Side-chain swaps in a minibinder against the endonuclease VapC

The target was the tRNA(fMet)-specific endonuclease VapC from Cyanophyceae.

Target sequence: MSSYCIDTSIFIENLCPDEQEGAATELVGQVLSGRIVIPCFAWAEIASVLRKKIRSGLLTEGEAGQLYSAFGELPIDYVDGEDIRERAWEMAQMYGLLTLYDAVFLAVAERERANYWTADTVFLKALVPKPSYVFALGGENERDG

Starting minibinder sequence: MTLVERILERVEKASIDPEQARPIMLYLLGESIIYKANGYTDDEFMEVVDRLLDGVEKGIAEQ

Predicted starting complex, target first:
Amino acid sequence: MSSYCIDTSIFIENLCPDEQEGAATELVGQVLSGRIVIPCFAWAEIASVLRKKIRSGLLTEGEAGQLYSAFGELPIDYVDGEDIRERAWEMAQMYGLLTLYDAVFLAVAERERANYWTADTVFLKALVPKPSYVFALGGENERDG
Amino acid sequence: MTLVERILERVEKASIDPEQARPIMLYLLGESIIYKANGYTDDEFMEVVDRLLDGVEKGIAEQ
């Protein structure tokens, strides 16, 4: 069973009927069939997105609560540790990242031997050389053996 | 047929282990809320359901 580490934004904001987003939807299906492992702080990111949707009028409190509860039922392993925090700091320095959030996802994926998927092209361009466990949603992935 | 019934039928056709099917079903029902809030029709959401479950089937086949 494959282990996945997935950018939080792909979970919440990438399901749509647009054919250009169909790859994201299919990927989420694959992720839901496997082991899901992400940083502990990602829970707060998910919750914050839902709170913003309430404030903007897109969702009612009840609707957001239903979705929040549904995400809580997903079998997600939320991980952290001193080794994660230290490794993320190293990666942010190594790649010149502006913030640590993306680097924490990399460190989790590395430790957990998980495939990390992201659609963030700016982040992907900073990863030179790109780690073998990092994959570009909607982009070319080179995984030849 | 209600949207919920359509999603249930499609999940059942995927022959997913019940322990995996429950969180997938809950996820899809949750996402339907966002789609309806954005004005998407049931038919439009079912295209998303089909695509997601194609991914689930692909992931299971690769295990």

None of these binders was made or assayed, so every structure and every effect on binding is a computed prediction.

The swap p.Asn38Arg, in the binder's second helix, was predicted to improve binding. Asparagine had only grazed Leu58 in a target loop, whereas the longer arginine lay against it. That added contact presumably outweighed the cost of bringing a positive charge near target Lys53. This variant became the reference, the design on which further swaps were made and against which they were judged.

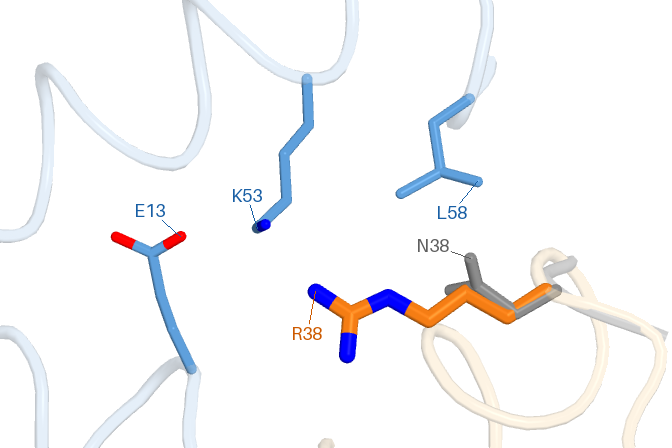
The p.Asn38Arg swap near target Glu13, Lys53 and Leu58, with the old side chain in gray, the new one in orange and target residues in blue. The close-ups each come from a single predicted structure, whose polar contacts are dashed; the text follows the consensus of the predictions, so the two can differ.

In the third helix, p.Arg51Gln was predicted to impair binding. Arginine had stretched along Gly22, Thr25 and Glu26 of a target helix, but glutamine touched only Thr25, and binder Leu52 lost contact with target Val28. Thinner coverage of this helix may explain the result. Arg51 stayed.

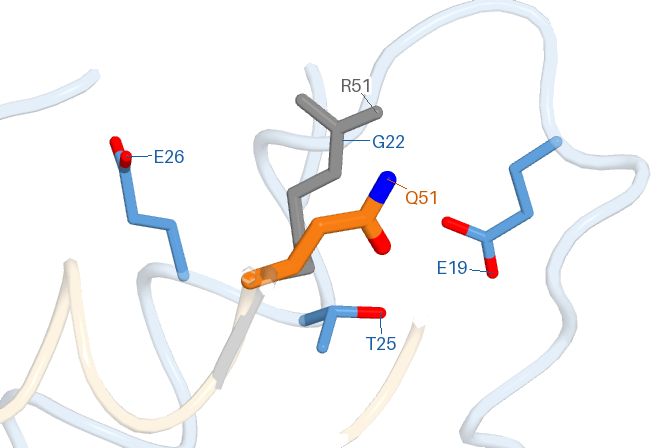
The p.Arg51Gln swap with target Gly22, Thr25 and Glu26.

The pair p.Pro23Val/p.Tyr27Lys was predicted to destabilize the complex severely, and no reliable binding arrangement emerged. In the reference, binder Pro23 rested on target Pro75, while Tyr27 sat among target Phe11, Leu15, Val28, Leu32 and Leu74 and hydrogen-bonded to the Phe11 backbone. A charged lysine would probably suit that oily patch poorly, although the two swaps were not separated. Neither was kept.

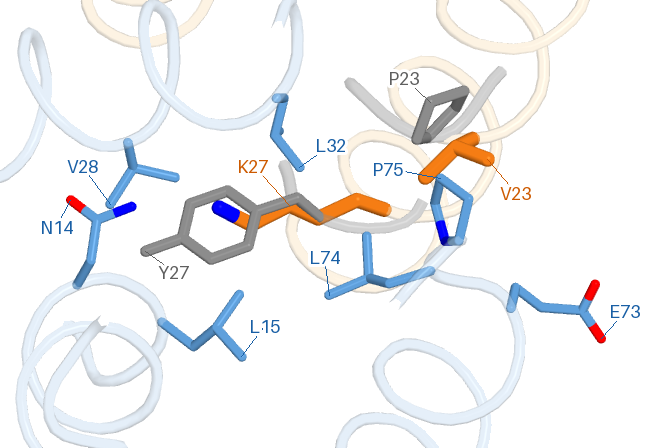
The p.Pro23Val/p.Tyr27Lys swaps with target Leu15, Val28, Leu32, Leu74 and Pro75.

For p.Tyr40Ala/p.Arg51Thr/p.Val56Thr, binding was predicted to be greatly impaired, with no trustworthy pose to inspect. The variant removed a binder loop's aromatic ring from target Pro17, shortened the side chain spanning target Gly22 to Glu26, and put a hydroxyl where valine had met target Gly29. Any of these could have contributed, and the reference stood.

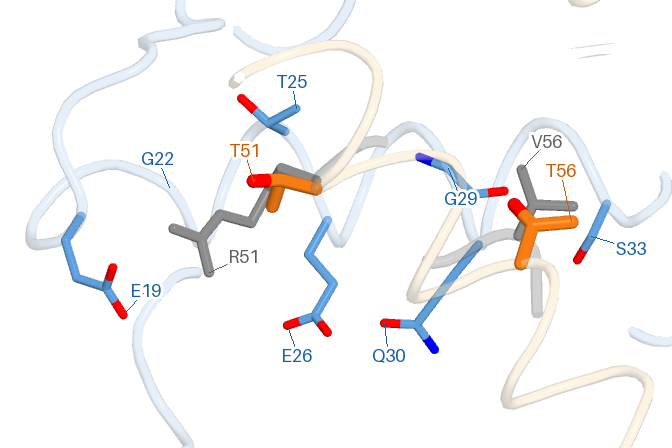
The p.Arg51Thr and p.Val56Thr swaps, laid onto the reference pose, with target Thr25, Glu26 and Gly29.

Together, p.Pro23Met/p.Glu31Leu were predicted to stabilize the complex. Methionine kept the contact with target Pro75, and leucine the one with target Leu15. Leucine is a more natural neighbor for Leu15 than a charged glutamate, and removing a proline may steady a helix, but the credit could not be divided. Binder Tyr27 also traded its hydrogen bond to the target's Phe11 backbone for one to Asn14, and a salt bridge from binder Arg22 to target Glu73 disappeared. Both swaps entered the reference.

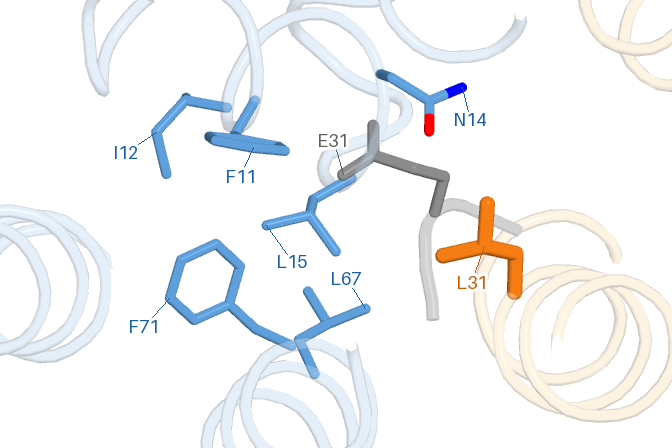
The p.Glu31Leu swap with target Phe11, Asn14, Leu15 and Leu67.

A double charge reversal, p.Arg38Glu/p.Arg51Glu, was predicted to impair binding sharply. In the updated reference, Arg38 touched target Pro17, hydrogen-bonded to the target's Leu58 backbone and formed a salt bridge with its Glu63. Glutamate lost both polar links and sat close to the like charge of target Asp18. Binder Glu51 gave up target Gly22 and lay against Thr25 and Glu26. These acidic surroundings seemed ill suited to more negative charge, and both arginines stayed.

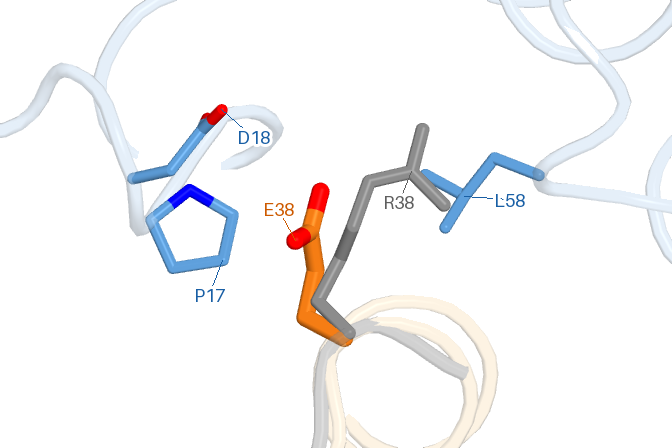
The p.Arg38Glu swap, with the old binder laid onto the new pose, near target Pro17, Asp18 and Leu58.

The combination p.Met23Phe/p.Arg38Gln/p.Gln63Tyr was predicted to destabilize the complex. Phenylalanine reached target Leu74 as well as Pro75, but neutral Gln38 lost the salt bridge to target Glu63 and the hydrogen bond to the Leu58 backbone. At the binder's tail, Tyr63 still met target Met1 but lacked glutamine's hydrogen bond to the target's Ser33 backbone. The polar losses may have outweighed the extra nonpolar contact, and the variant was dropped.

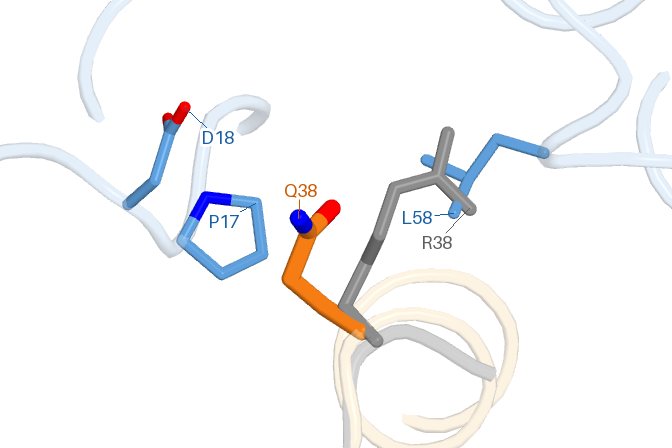
The p.Arg38Gln swap, with the old binder laid onto the new pose, near target Pro17, Asp18 and Leu58.

With p.Tyr35Arg/p.Arg38Gln/p.Leu52Ile, the complex was predicted to be strongly destabilized. Binder Tyr35 had lain against target Pro17 and Gln20 while hydrogen-bonding to that glutamine and the Asn14 backbone. Arginine engaged target Leu15 instead. Binder Gln38 again lacked the salt bridge, and Ile52 touched target Thr25 in place of Gly29 and Leu32. With so much rearranged, no single swap could be blamed, and none was retained.

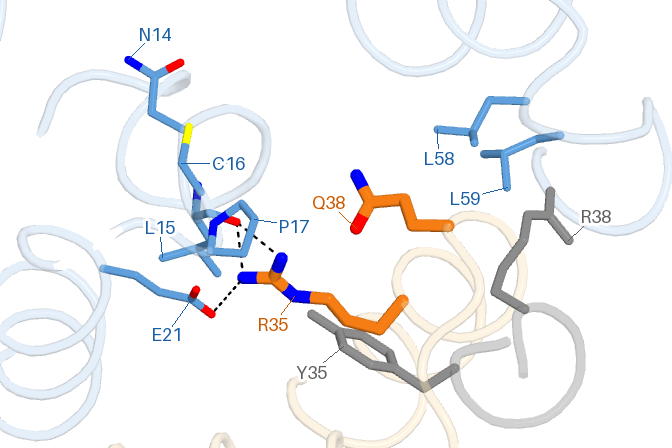
The p.Tyr35Arg and p.Arg38Gln swaps with target Asn14, Leu15, Pro17 and Leu58.

On its own, p.Gly55Gln was predicted to impair binding greatly. Glycine, having no side chain, had let the binder's third helix come close enough for a backbone-to-backbone hydrogen bond with target Gln30. Glutamine pressed against target Glu26 and Gly29, that bond vanished and the whole binder shifted. There was apparently too little room for it, so Gly55 stayed.

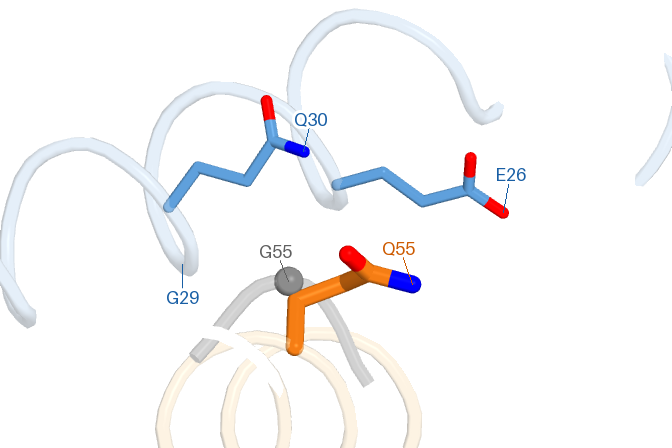
The p.Gly55Gln swap with target Glu26, Gly29 and Gln30.

The variant p.Ile34Val/p.Arg38Glu/p.Lys58Ile was predicted to impair binding. Binder Ile34 had touched target Pro17, Glu63, Gln66 and Leu67, whereas valine kept only Leu67 and picked up Lys53. Binder Ile58 added target Glu26 to lysine's contact with Gln30. Glu38 once more lacked arginine's polar links and approached target Asp18, a plausible but unisolated cause. The reference was unchanged.

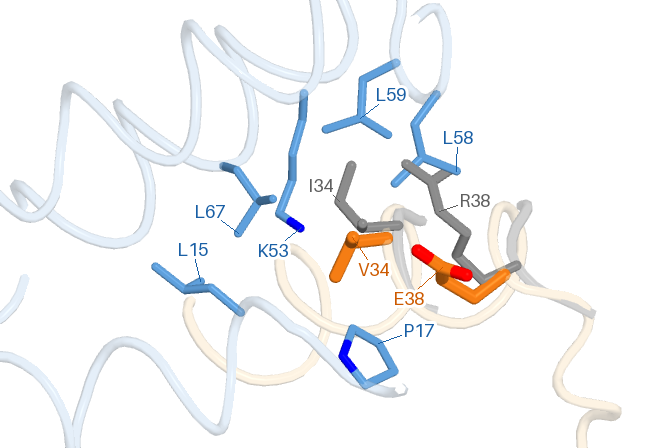
The p.Ile34Val and p.Arg38Glu swaps, with the old binder laid onto the new pose, near target Pro17, Lys53, Leu58 and Leu67.

A large destabilization of the complex was predicted for p.Gln20Ser. The binder's Gln20, early in its second helix, had hydrogen-bonded to the backbone of target Leu32. Serine is also polar, but it was evidently too short to keep any lasting contact. Farther away, binder Tyr35 lost its hydrogen bond to the target's own Gln20. The binder kept its glutamine.

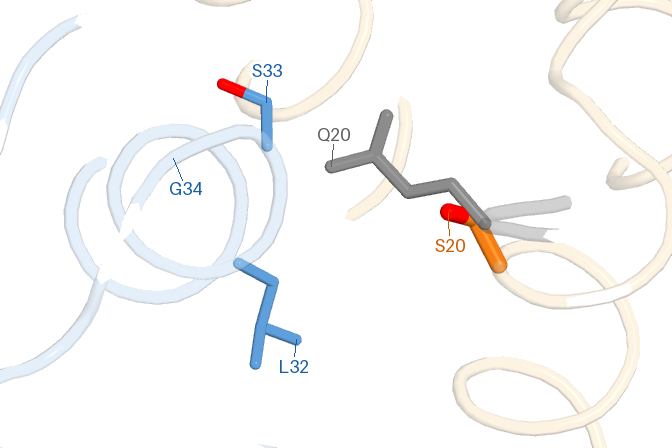
The p.Gln20Ser swap with target Leu32, Ser33 and Gly34.

Combining p.Gly55Phe/p.Glu62His was predicted to impair binding severely, and the binder found no dependable placement. Both original residues had hydrogen-bonded to target Gln30, glycine through its backbone. A bulky ring at position 55 would fit the crowding inferred from glutamine, though histidine may have added to the damage. Both swaps were discarded.

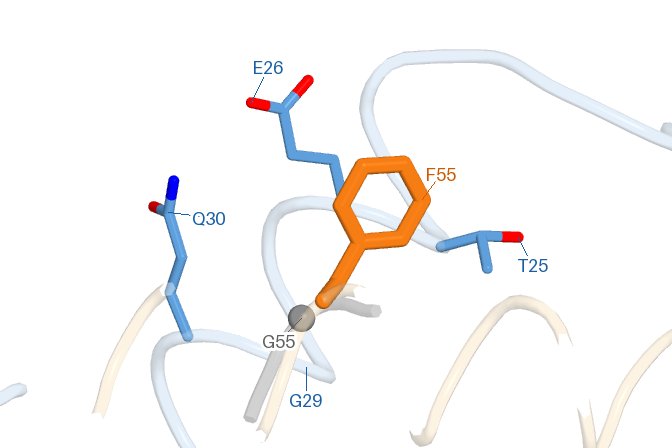
The p.Gly55Phe swap with target Thr25, Glu26, Gly29 and Gln30.

Next, p.Leu52Val was predicted to destabilize the complex strongly. Binder Leu52 had fitted against target Gly29 and Leu32, while valine merely brushed those residues and Thr25. A glycine leaves a hollow on a helix surface, and valine probably lacked the reach to fill this one. Leucine remained in the reference.

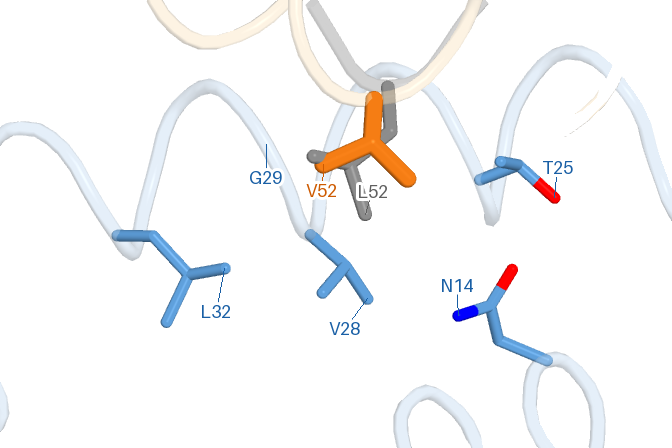
The p.Leu52Val swap with target Thr25, Val28, Gly29 and Leu32.

Binding was predicted to be heavily impaired by p.Tyr27Met/p.Tyr35Ile, which gave no credible bound structure. Binder Tyr27 had joined a hydrogen bond to target Asn14 with nonpolar contacts to Leu15, Ala70 and Leu74, and Tyr35 played a similar double role around target Pro17 and Gln20. The replacements were hydrophobic but offered neither ring nor hydroxyl, which likely mattered. Both tyrosines stayed.

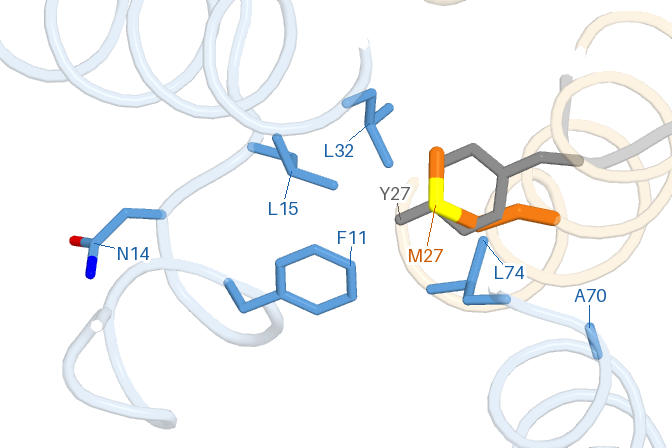
The p.Tyr27Met swap with target Asn14, Leu15, Ala70 and Leu74.

The swaps p.Tyr27Phe/p.Asp54Ser/p.Gln63Met were predicted to destabilize the complex greatly. Phenylalanine preserved the contacts with target Leu15, Ala70 and Leu74 but had no hydroxyl for Asn14. Binder Ser54 lost aspartate's faint contact with target Glu26, and Met63 lost the hydrogen bond to the target's Ser33 backbone. Binder Tyr35 also let go of the target's Asn14 backbone. The result suggested that nonpolar contact could not replace these hydrogen bonds, without showing which mattered most. The reference held.

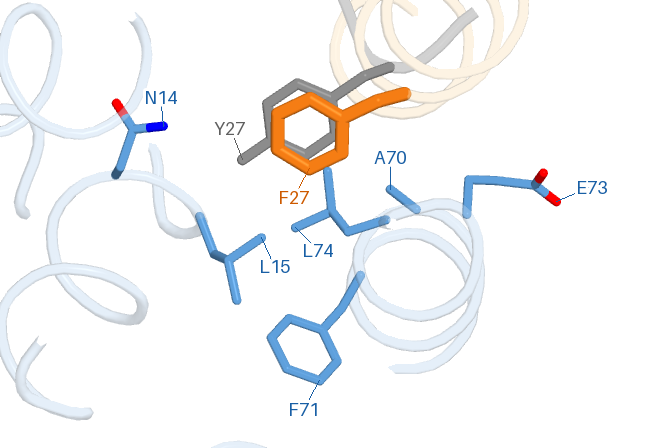
The p.Tyr27Phe swap with target Asn14, Leu15, Ala70 and Leu74.

For p.Val56Glu, the prediction was severely impaired binding, with no convincing pose. Binder Val56 had sat against target Gly29, where the two helices approached closely. A longer, charged side chain would probably be both crowded and stripped of water there. Valine was retained.

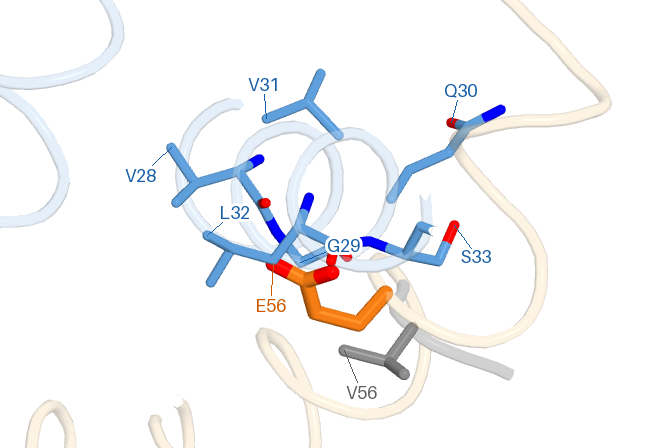
The p.Val56Glu swap, laid onto the reference pose, with target Gly29, Gln30, Leu32 and Ser33.

The pair p.Arg51Leu/p.Val56Gly was predicted to destabilize the complex substantially. Leucine touched only target Thr25, giving up Gly22 and Glu26. Glycine made a backbone hydrogen bond with target Gly29 but had no side chain to cover it, and binder Tyr35 lost its hydrogen bond to the target's Asn14 backbone. The new bond apparently did not repay these losses, and neither swap was kept.

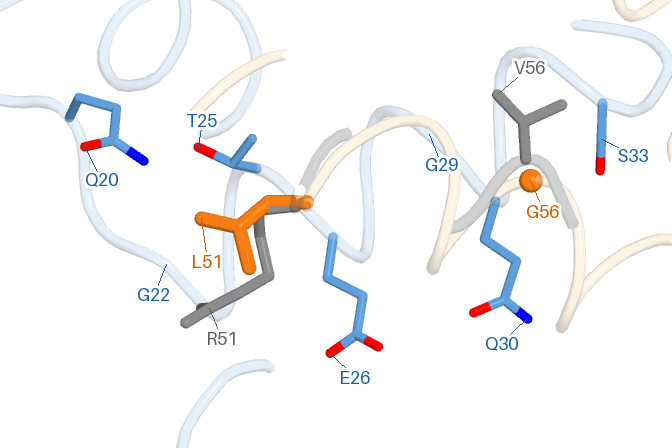
The p.Arg51Leu/p.Val56Gly swaps with target Gly22, Thr25, Glu26 and Gly29.

The combination p.Ile34Val/p.Arg51Gln/p.Leu52Phe was predicted to improve binding. Binder Phe52 spread across target Thr25, Val28, Gly29 and Leu32, adding Thr25 and Val28 to what leucine had covered. Val34 this time kept all of isoleucine's partners, and Gln51 held target Gly22 and Thr25 while releasing Glu26. Since p.Arg51Gln alone had been unfavorable, and shrinking position 52 had been costly, the ring was the likeliest source of the gain, though it was never tried alone. All three swaps passed into the reference.

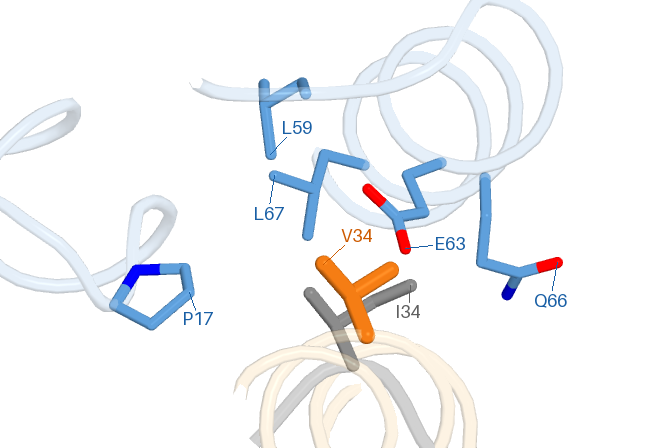
The p.Ile34Val swap with target Pro17, Glu63, Gln66 and Leu67.

With p.Arg38Ser/p.Gln51Arg, binding was predicted to be strongly impaired. The restored Arg51 formed a salt bridge with target Glu26. Ser38, however, touched only target Pro17, losing the Glu63 salt bridge and the hydrogen bond to the Leu58 backbone. As arginine had served well at position 51 earlier, the loss of Arg38 was the more probable cause. The reference was kept.

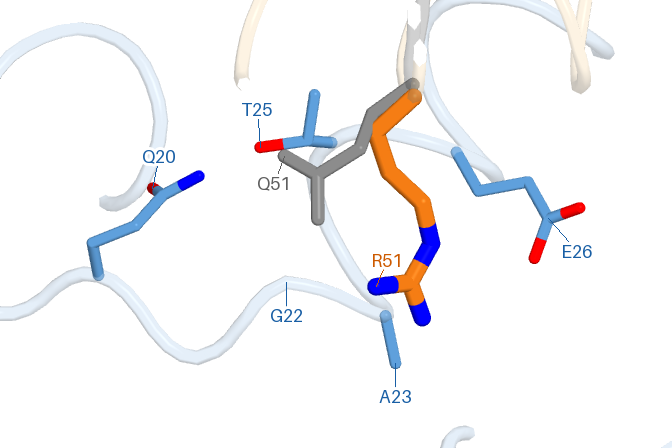
The p.Gln51Arg swap with target Gly22, Thr25 and Glu26.

The best design overall therefore carried p.Pro23Met/p.Glu31Leu/p.Ile34Val/p.Asn38Arg/p.Arg51Gln/p.Leu52Phe. It was predicted to improve binding greatly over the starting design, and its interface was modelled with confidence.

Final minibinder sequence: MTLVERILERVEKASIDPEQARMIMLYLLGLSIVYKARGYTDDEFMEVVDQFLDGVEKGIAEQ

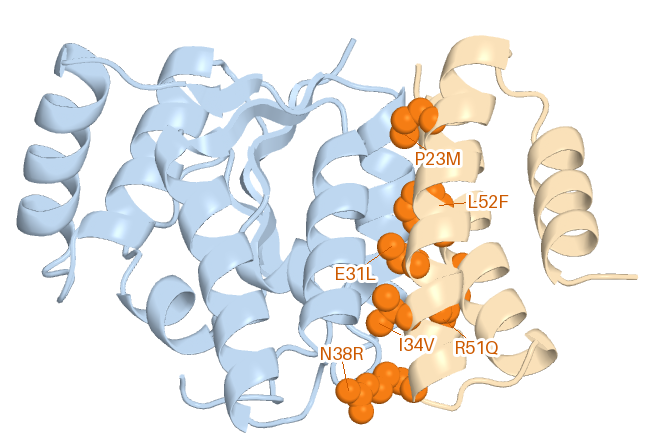
The final complex, with the target in pale blue, the binder in pale orange and the side chains that differ from the start as orange spheres.

Along the binder's second helix, the predictions favored side chains that combined close fit with polar bonds. Tyr27 covered target Leu15, Ala70 and Leu74 while bonding to Asn14, and Tyr35 lay along the target loop around Pro17, although neither tyrosine was swapped alone. Arg38 reached target Glu63 and the Leu58 backbone, and every variant that replaced it fared worse. The binder's Gln20 appeared to need its length to reach the target's Leu32 backbone. Around these, nonpolar residues were favored: Met23 by target Pro75, and Leu31 and Val34 by target Leu67.

Along the third helix, the predictions favored a shape that complemented the surface around target Gly29: a large hydrophobic residue at position 52, glycine at 55 and a compact nonpolar valine at 56. Position 51 took arginine or, alongside Phe52 and Val34, glutamine. The changes to avoid were negative charge at 38 or 56, bulk at 55, shortening to serine at 20 or valine at 52, and giving up the tyrosines' rings or hydroxyls.